Our target is a NUMOD1 domain-containing protein from Carnobacterium viridans.

Here is its sequence: MKSETEMKMIKRKRSKEVTVRNKFTGEEKVFNTVGEASEFLGCSRVHLSGIISGKRKNRTEYIFSTD

And here is the starting antibody Fv, with heavy (HC) and light (LC) chains each numbered sequentially: VH: QVQLVQSGAEVKKPGSSVKVSCKASGGTDDSSAISWVRQAPGQGLEWMGWIDSDFRLTNYAQKFQGRVIITADESSNTAYMELNSLKSEDTAVYYCAKEGLLTDPNDPDDQFEVIAIWGQGTMVTVSS VL: DIVLTQTPLSLPVSLGDQASISCRSSQSLVDSNGNTDLHWYLQKPGQSPKLLIYKASNRASGVPDRFSGSGSGTDFTLKISRVEAEDLGVYFCSQDYNLTQETFGAGTKLELK

Here is the predicted structure of the unmutated complex.
Amino acid sequence: MKSETEMKMIKRKRSKEVTVRNKFTGEEKVFNTVGEASEFLGCSRVHLSGIISGKRKNRTEYIFSTD
Amino acid sequence: QVQLVQSGAEVKKPGSSVKVSCKASGGTDDSSAISWVRQAPGQGLEWMGWIDSDFRLTNYAQKFQGRVIITADESSNTAYMELNSLKSEDTAVYYCAKEGLLTDPNDPDDQFEVIAIWGQGTMVTVSS
Amino acid sequence: DIVLTQTPLSLPVSLGDQASISCRSSQSLVDSNGNTDLHWYLQKPGQSPKLLIYKASNRASGVPDRFSGSGSGTDFTLKISRVEAEDLGVYFCSQDYNLTQETFGAGTKLELK
């Protein structure tokens, strides 16, 4: 079993910066986590994660990318 | 499970407008979009547009741009489709349809978003 | 716009027959994540459409295993291994690859001979 410290390190290592680009203006913002990006967008973290993975539809003016 | 209940049948004169309602009830899914699709008698399905309530965005099929207005009232879980300048060829059954969240067999912790839940349809007849 | 061409437009069958319905897309429906954005619906007489197959080959919940979808890219097939009376109606393919102009095929009517 991995220790709690190892699990925290694995979770931090799997956290991805999220680049949010407006496809019309080209302006970019970079967020440290999907959660922070979702707060900026006004949607749930789970919803944005689904958009980034391609499972959910991206109806926004933004393009999302991760490391 | 989410259910979509639409307003009743309408008979309209050419040049007038119709506004069809679509109330969502019963479910607590995370899907945010309602599409509108119509079907003329004996014909196929024609996509009209969608509204995404999380982002408050709309998109209309090019054929209906300028004549259709899709809105939503989040407090009542109701979407609306208004079609203006009605013509006889607008006689059709109008459906609202909601995205369902469907299992990805290759990644069971994630779900696809696909139109899966349809209202019962609203017949709109345009005649003089 | 992405055009979906269904063949045949009418498919007469006897109960117990195998049925095969084709949908051809004017362009590839494989998205940037490798998923195929093609879906199948059945509309029984007097009813709303019901989702049968999503992402080309996945059966929706409650859909019998006699239904199967296949294909990738531009050519897609829906098969019914043994047609039952409850399968009669009009089958539509649809694409949501282009979220600003979603489209349906014209439909294939599955009907008794």

Every structure and outcome you will meet is a model's prediction, not a measurement.

We begin with HC S53T+Q111E. HC S53 has no steady contact with the target, and HC Q111 only grazes target K55 and R56. The pair is expected to help, so we carry both swaps forward. The new residues touch no more than the old ones, although HC D54 gains a hydrogen bond to the backbone of target S44. A glutamate near two basic side chains may offer some electrostatic attraction, but we cannot credit either swap alone.

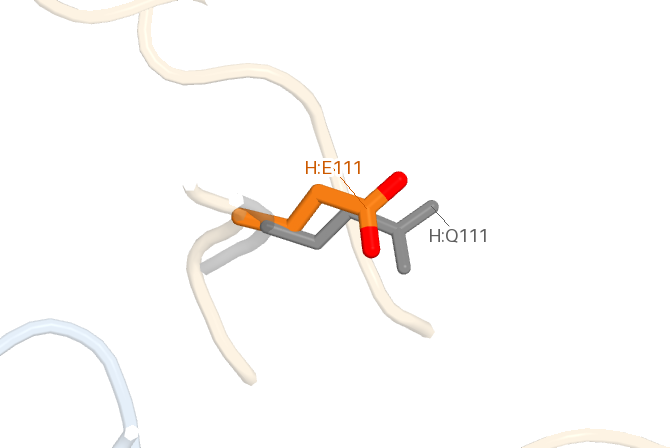
HC Q111E, with the old side chain gray and the new one orange; target residues, blue in other close-ups, are too distant to be drawn. The close-ups each come from a single predicted structure, whose polar contacts are dashed; the text goes by what most predictions agree on, which may be fewer bonds.

Next comes HC F55S+E113K. HC F55 lies against target L41, C43, H47, I51 and T60. HC E113 forms salt bridges with target R56 and R59 and hydrogen bonds with the nearby backbone. By the model, this candidate is far less likely to bind, and we drop it. It has no reliable pose to inspect. Plausibly, serine leaves a largely nonpolar patch uncovered while lysine brings positive charge to a positive loop.

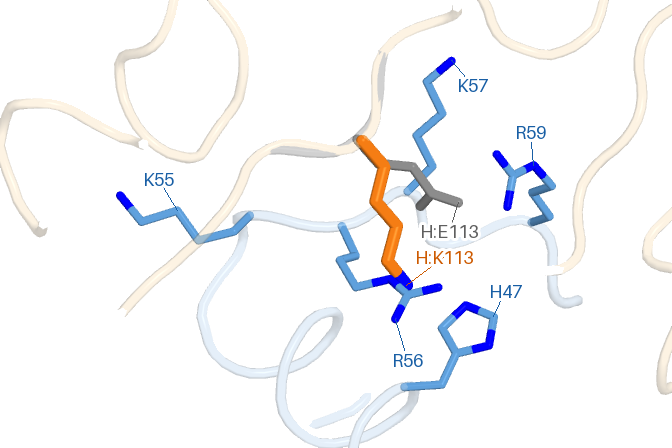
HC E113K, laid onto the earlier design's pose, with target K55, R56, K57 and R59.

Now consider HC R56S+F112Q. HC R56 hydrogen-bonds to the backbone of target L41 and G42, while HC F112 rests on target K55. These swaps are expected to hurt, and neither stays. The serine loses the backbone bonds, and the glutamine only brushes target G54 and K55. Target K55 also trades its salt bridge with HC D104 for one with HC E111. The lost bonds or the looser packing could be responsible.

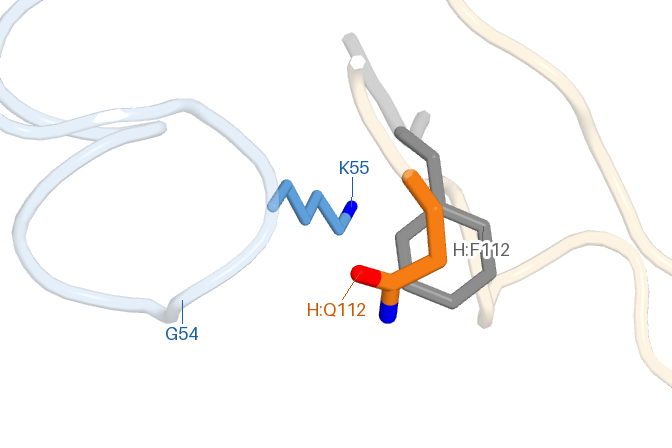
HC F112Q beside target G54 and K55.

On the light chain, take LC D96L+T100K. LC D96 packs against target K57 and forms a salt bridge with it; LC T100 has no lasting contact. The model finds this candidate more likely to bind, making it the best design so far. The leucine still touches target K57, and the lysine finds no steady partner. HC A33 gains packing against target R59, as do HC L101 and E111 against target K55. Yet target K57 loses its salt bridges to LC D96 and HC E99, and target R59 loses one to HC D52, so the contacts do not readily explain the gain.

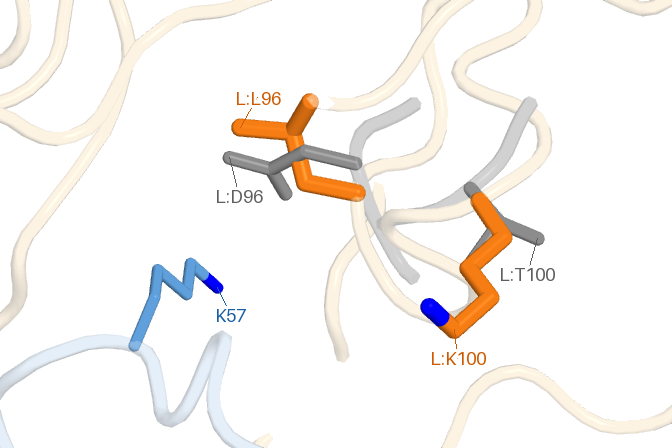
LC D96L+T100K, shown with target K57.

From there we try HC A33T+F55P with LC Y97P+L99A. HC A33 touches target R59, HC F55 covers the patch around target H47 and I51, and LC L99 meets target K57 and R59. LC Y97 makes no steady contact. Binding becomes much less likely, by the model, and we set these aside. No dependable pose emerges. Losing the aromatic ring may matter, and the prolines could distort their loops.

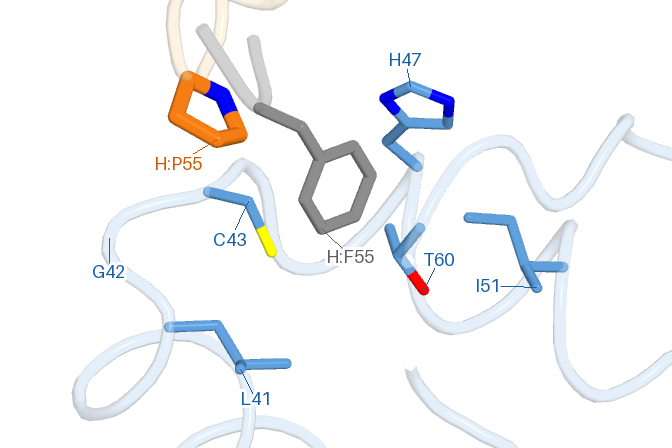
HC F55P, overlaid on the earlier pose, among target L41, C43, H47, I51 and T60.

The next candidate combines HC S32P with LC D37Y+L96D+L99V. HC S32 just reaches target H47. LC D37 has a salt bridge to target K57, LC L96 packs against that same lysine, and LC L99 touches both it and target R59. Together the swaps are expected to help, and all four go forward. The proline now sits against target H47. The restored LC D96 bridges to target K57, the valine keeps contact with that lysine, and the tyrosine skims target G54. Salt bridges also return between HC D52 and target R59, and between HC E99 and target K57. Fuller charge pairing and the added packing are both reasonable explanations.

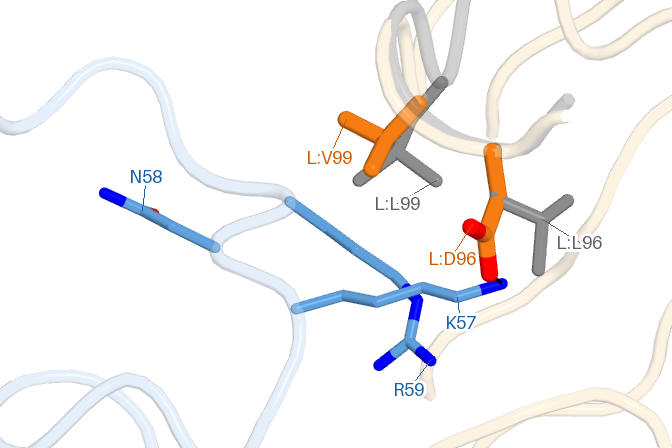
LC L96D+L99V near target K57, N58 and R59.

What about HC P32R+R56K+L57F+E99T? HC P32 touches target H47, HC R56 holds the backbone of target L41 and G42, and HC L57 leans on target T60. HC E99 pairs with target K57 and R59. This set is expected to hurt badly, so it goes no further. The model cannot place the antibody with confidence. Removing an acid that serves two basic residues is one suspect among several.

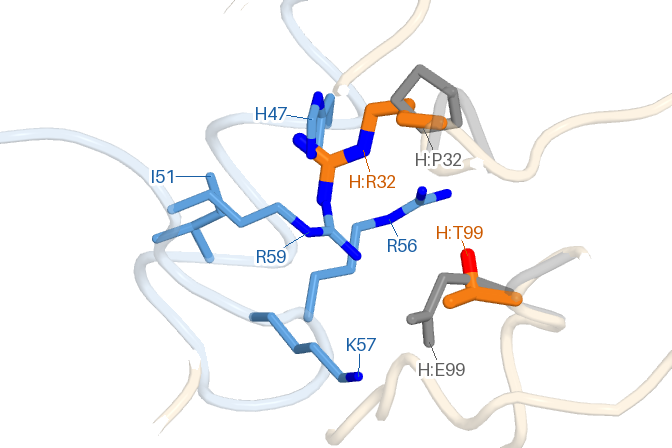
HC P32R+E99T on the earlier pose, with target H47, I51, R56, K57 and R59.

We turn to HC D30R+S31L+D52V+E113M. HC D30 and S31 lightly touch target R56. HC D52 and E113 both form salt bridges with target R59, and the glutamate also bonds to the backbone of target K55 and K57. The result is far less likely to bind, by the model, and is discarded. The new arginine and leucine make no steady contact. Valine and methionine still pack against the target, and the backbone-to-backbone bond with target K55 survives, but both salt bridges and the bond to target K57 vanish. Packing alone seems a poor substitute for charge here.

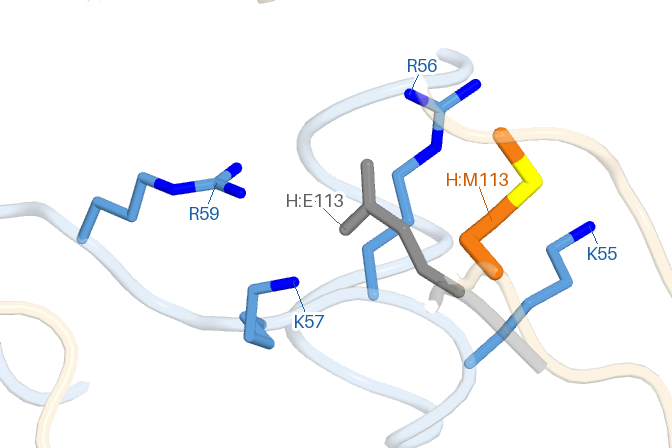
HC E113M alongside target K55, R56, K57 and R59.

In HC D54S+L101Y, the original aspartate nestles against target C43, S44 and H47, hydrogen-bonding to the histidine and to the serine's backbone. HC L101 only grazes target K55 and R56. We expect these swaps to hurt greatly, and keep neither. The pose is too uncertain to read. Serine may be too short to reproduce the aspartate's bonds, though the bulky tyrosine could contribute.

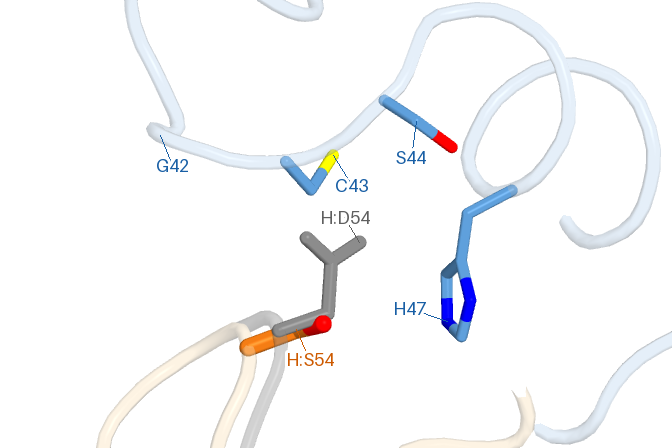
HC D54S with target G42, C43, S44 and H47.

Now pair HC L57D with LC D96S. The leucine rests on target T60, and the aspartate bridges to target K57. The model makes this candidate much less likely to bind, leaving the best design so far unchanged. With no trustworthy placement, we can only infer a cost from losing a nonpolar contact, a charge partner or both.

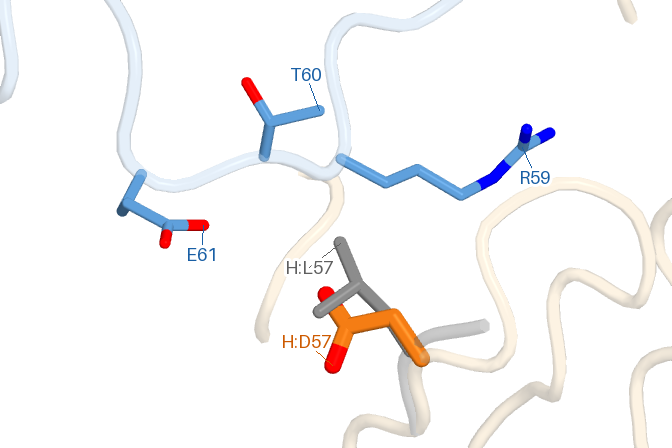
HC L57D, superimposed on the earlier pose, near target R59, T60 and E61.

Another candidate joins HC F55V and LC D96W, replacing the ring on the patch around target I51 and an acid paired with target K57. It is expected to hurt severely and is not kept. No clear binding arrangement appears. Valine is nonpolar but may lack the ring's reach, while tryptophan adds bulk and removes a charge.

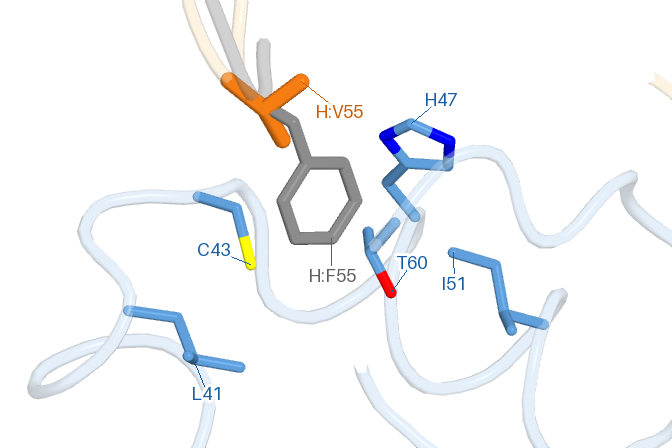
HC F55V on the earlier pose, with target L41, C43, H47, I51 and T60.

Then we have HC F55R with LC N35I. The phenylalanine occupies that same patch, whereas LC N35 scarcely meets target G54. By the model, binding is far less likely, and we leave both swaps behind. The pose is unresolved. Because the asparagine touches so little, suspicion falls mainly on putting a charged arginine in the ring's place, though that swap is not isolated.

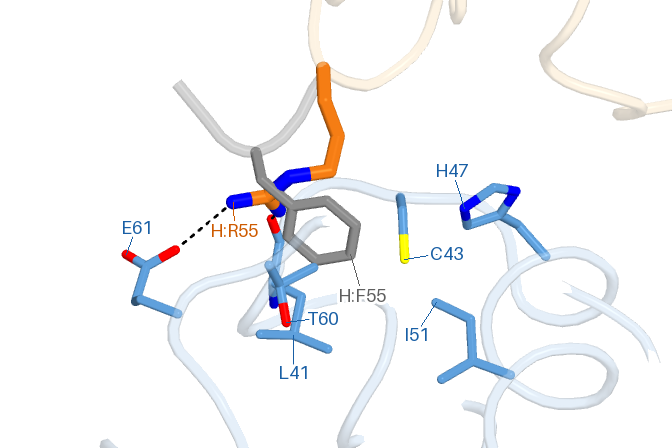
HC F55R among target L41, C43, H47, I51, T60 and E61.

Consider HC D30Q+D54N+E113M with LC D96Q. HC D30 brushes target R56, HC D54 bonds to target S44 and H47, HC E113 pairs with target R59, and LC D96 pairs with target K57. These changes are expected to hurt a great deal, so we pass on them. There is no convincing pose, but every swap removes a negative charge, which probably suits this basic surface poorly.

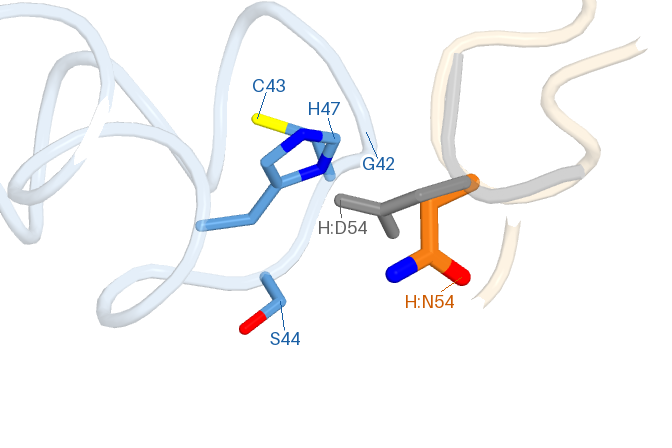
HC D54N, laid over the earlier pose, beside target G42, C43, S44 and H47.

Next is HC W50Y+D54T. HC W50 lies against target R59, and HC D54 makes its hydrogen bonds to target S44 and H47. This candidate comes out much less likely to bind in the model, and we drop it. Tyrosine preserves the contact with target R59. Threonine touches target C43 and H47 but makes neither hydrogen bond. Nearby, HC R56 releases the target backbone and HC L57 leaves target T60. That loop's grip appears to loosen, despite new contacts elsewhere with target K55 and K57.

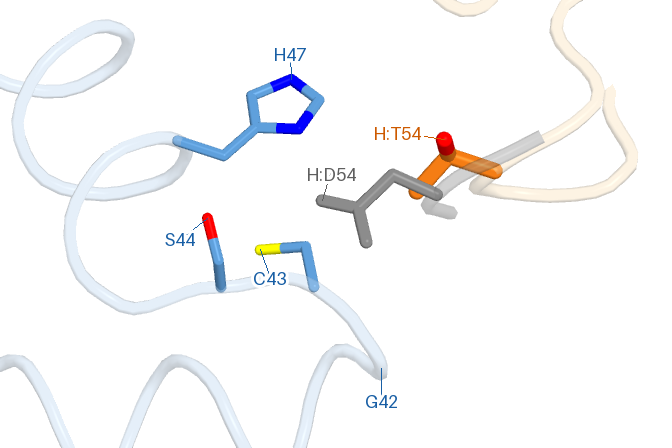
HC D54T facing target G42, C43, S44 and H47.

With HC D54N+L101F, we change the same hydrogen-bonding aspartate and the leucine that skims target K55 and R56. The pair is expected to hurt substantially and is not carried forward. Phenylalanine packs against target R56, but asparagine only grazes target G42, C43 and H47, and HC R56 again loses its backbone bonds. Since asparagine is about the size of aspartate, this suggests that the carboxylate itself matters.

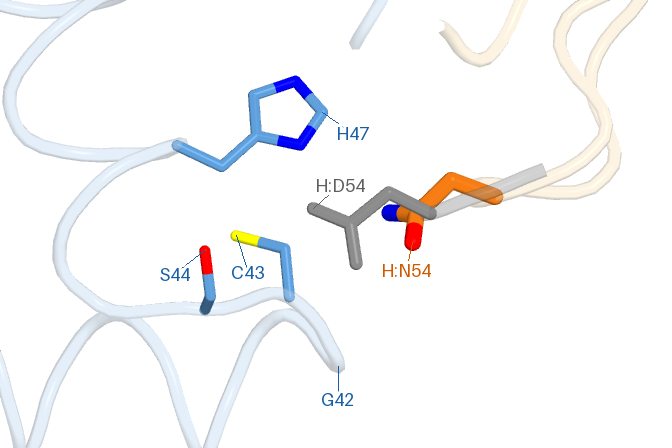
HC D54N next to target G42, C43, S44 and H47.

Now take HC F112W with LC D96I. Here HC F112 makes only glancing contact with target G54 and K55, while LC D96 bridges to target K57. The model rates binding far less likely, so both swaps go. It offers no firm pose. Why would isoleucine fare badly when leucine appeared here in an improved design? That design still had LC D37 pairing with target K57. With tyrosine now there, LC D96 may be harder to spare, although isoleucine's branching or the tryptophan could also be responsible.

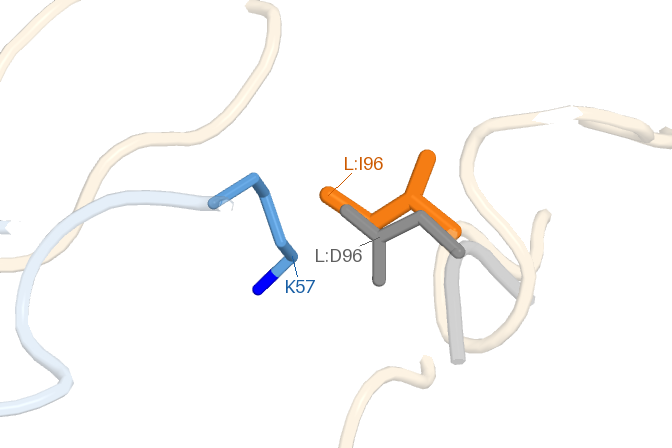
LC D96I and target K57.

We move to HC D109E with LC D96R. HC D109 hardly reaches target K55, and LC D96 is paired with target K57. This combination is expected to hurt sharply, and we do not adopt it. The complex cannot be modelled reliably. The heavy-chain swap preserves charge, so repulsion between the new arginine and target K57 is the likelier cause.

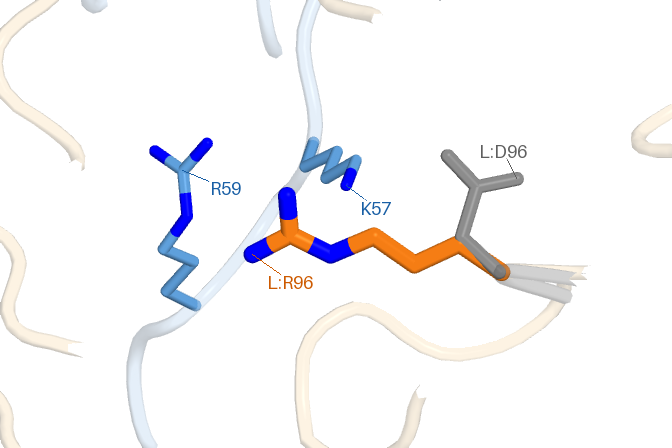
LC D96R, placed on the earlier pose, with target K57 and R59.

And HC F55M with LC E102I? The phenylalanine spans target L41, C43, H47, I51 and T60, and the glutamate forms a salt bridge with target K57. By the model, this candidate is much less likely to bind, and it is set aside. Methionine reaches target C43, H47 and T60 but misses L41 and I51, while isoleucine merely brushes target K57. Thinner nonpolar coverage and the lost salt bridge may both contribute.

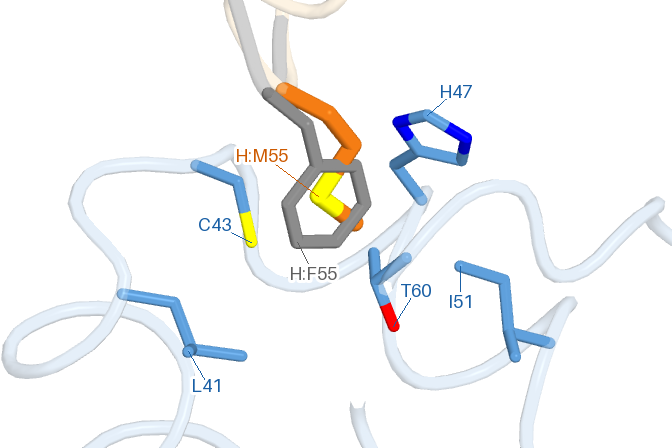
HC F55M amid target L41, C43, H47, I51 and T60.

The best design overall therefore carries HC S32P+S53T+Q111E and LC D37Y+L99V+T100K, with LC D96 back as it began. By the model, it is far more likely to bind than the starting antibody, and its interface is predicted with confidence.

Here is its sequence: VH: QVQLVQSGAEVKKPGSSVKVSCKASGGTDDSPAISWVRQAPGQGLEWMGWIDTDFRLTNYAQKFQGRVIITADESSNTAYMELNSLKSEDTAVYYCAKEGLLTDPNDPDDEFEVIAIWGQGTMVTVSS VL: DIVLTQTPLSLPVSLGDQASISCRSSQSLVDSNGNTYLHWYLQKPGQSPKLLIYKASNRASGVPDRFSGSGSGTDFTLKISRVEAEDLGVYFCSQDYNVKQETFGAGTKLELK

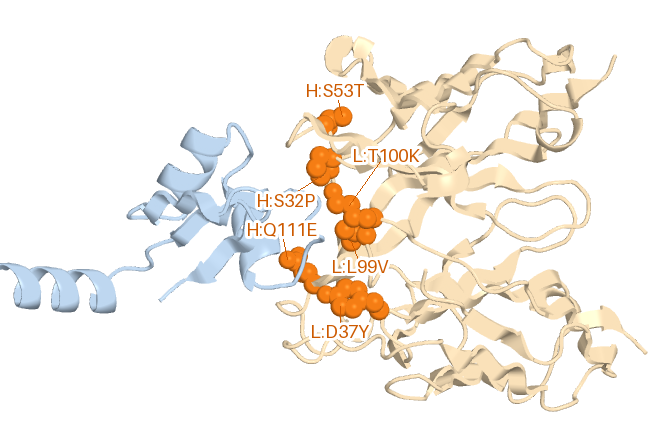
The whole final complex, with the target pale blue, the binder pale orange and side chains that differ from the start as orange spheres.

So what does this target want? Around its basic loop, the predictions favor acidic side chains: HC E99, LC D96 and LC E102 for target K57; HC D52, E99 and E113 for target R59; and HC E111 for target K55. Packing accompanies those charges, with HC W50 against target R59 and LC V99 against target K57, while HC E113 also holds the loop's backbone.

On the neighboring patch, the predictions favor phenylalanine at HC 55, reaching both target L41 and I51, and aspartate at HC 54, bonding to target S44 and H47. Around them, HC R56 holds the backbone of target L41 and G42, HC L57 covers target T60, and HC P32 meets target H47.

Because the swaps always come in groups, these individual preferences remain inferences. Still, the predictions argue against replacing the HC F55 ring, exchanging HC D54 even for a similar neutral residue, or turning the acids that face the basic loop into positive residues. Neutralizing those acids is risky too: the one improved design lacking LC D96 still has LC D37 to pair with target K57.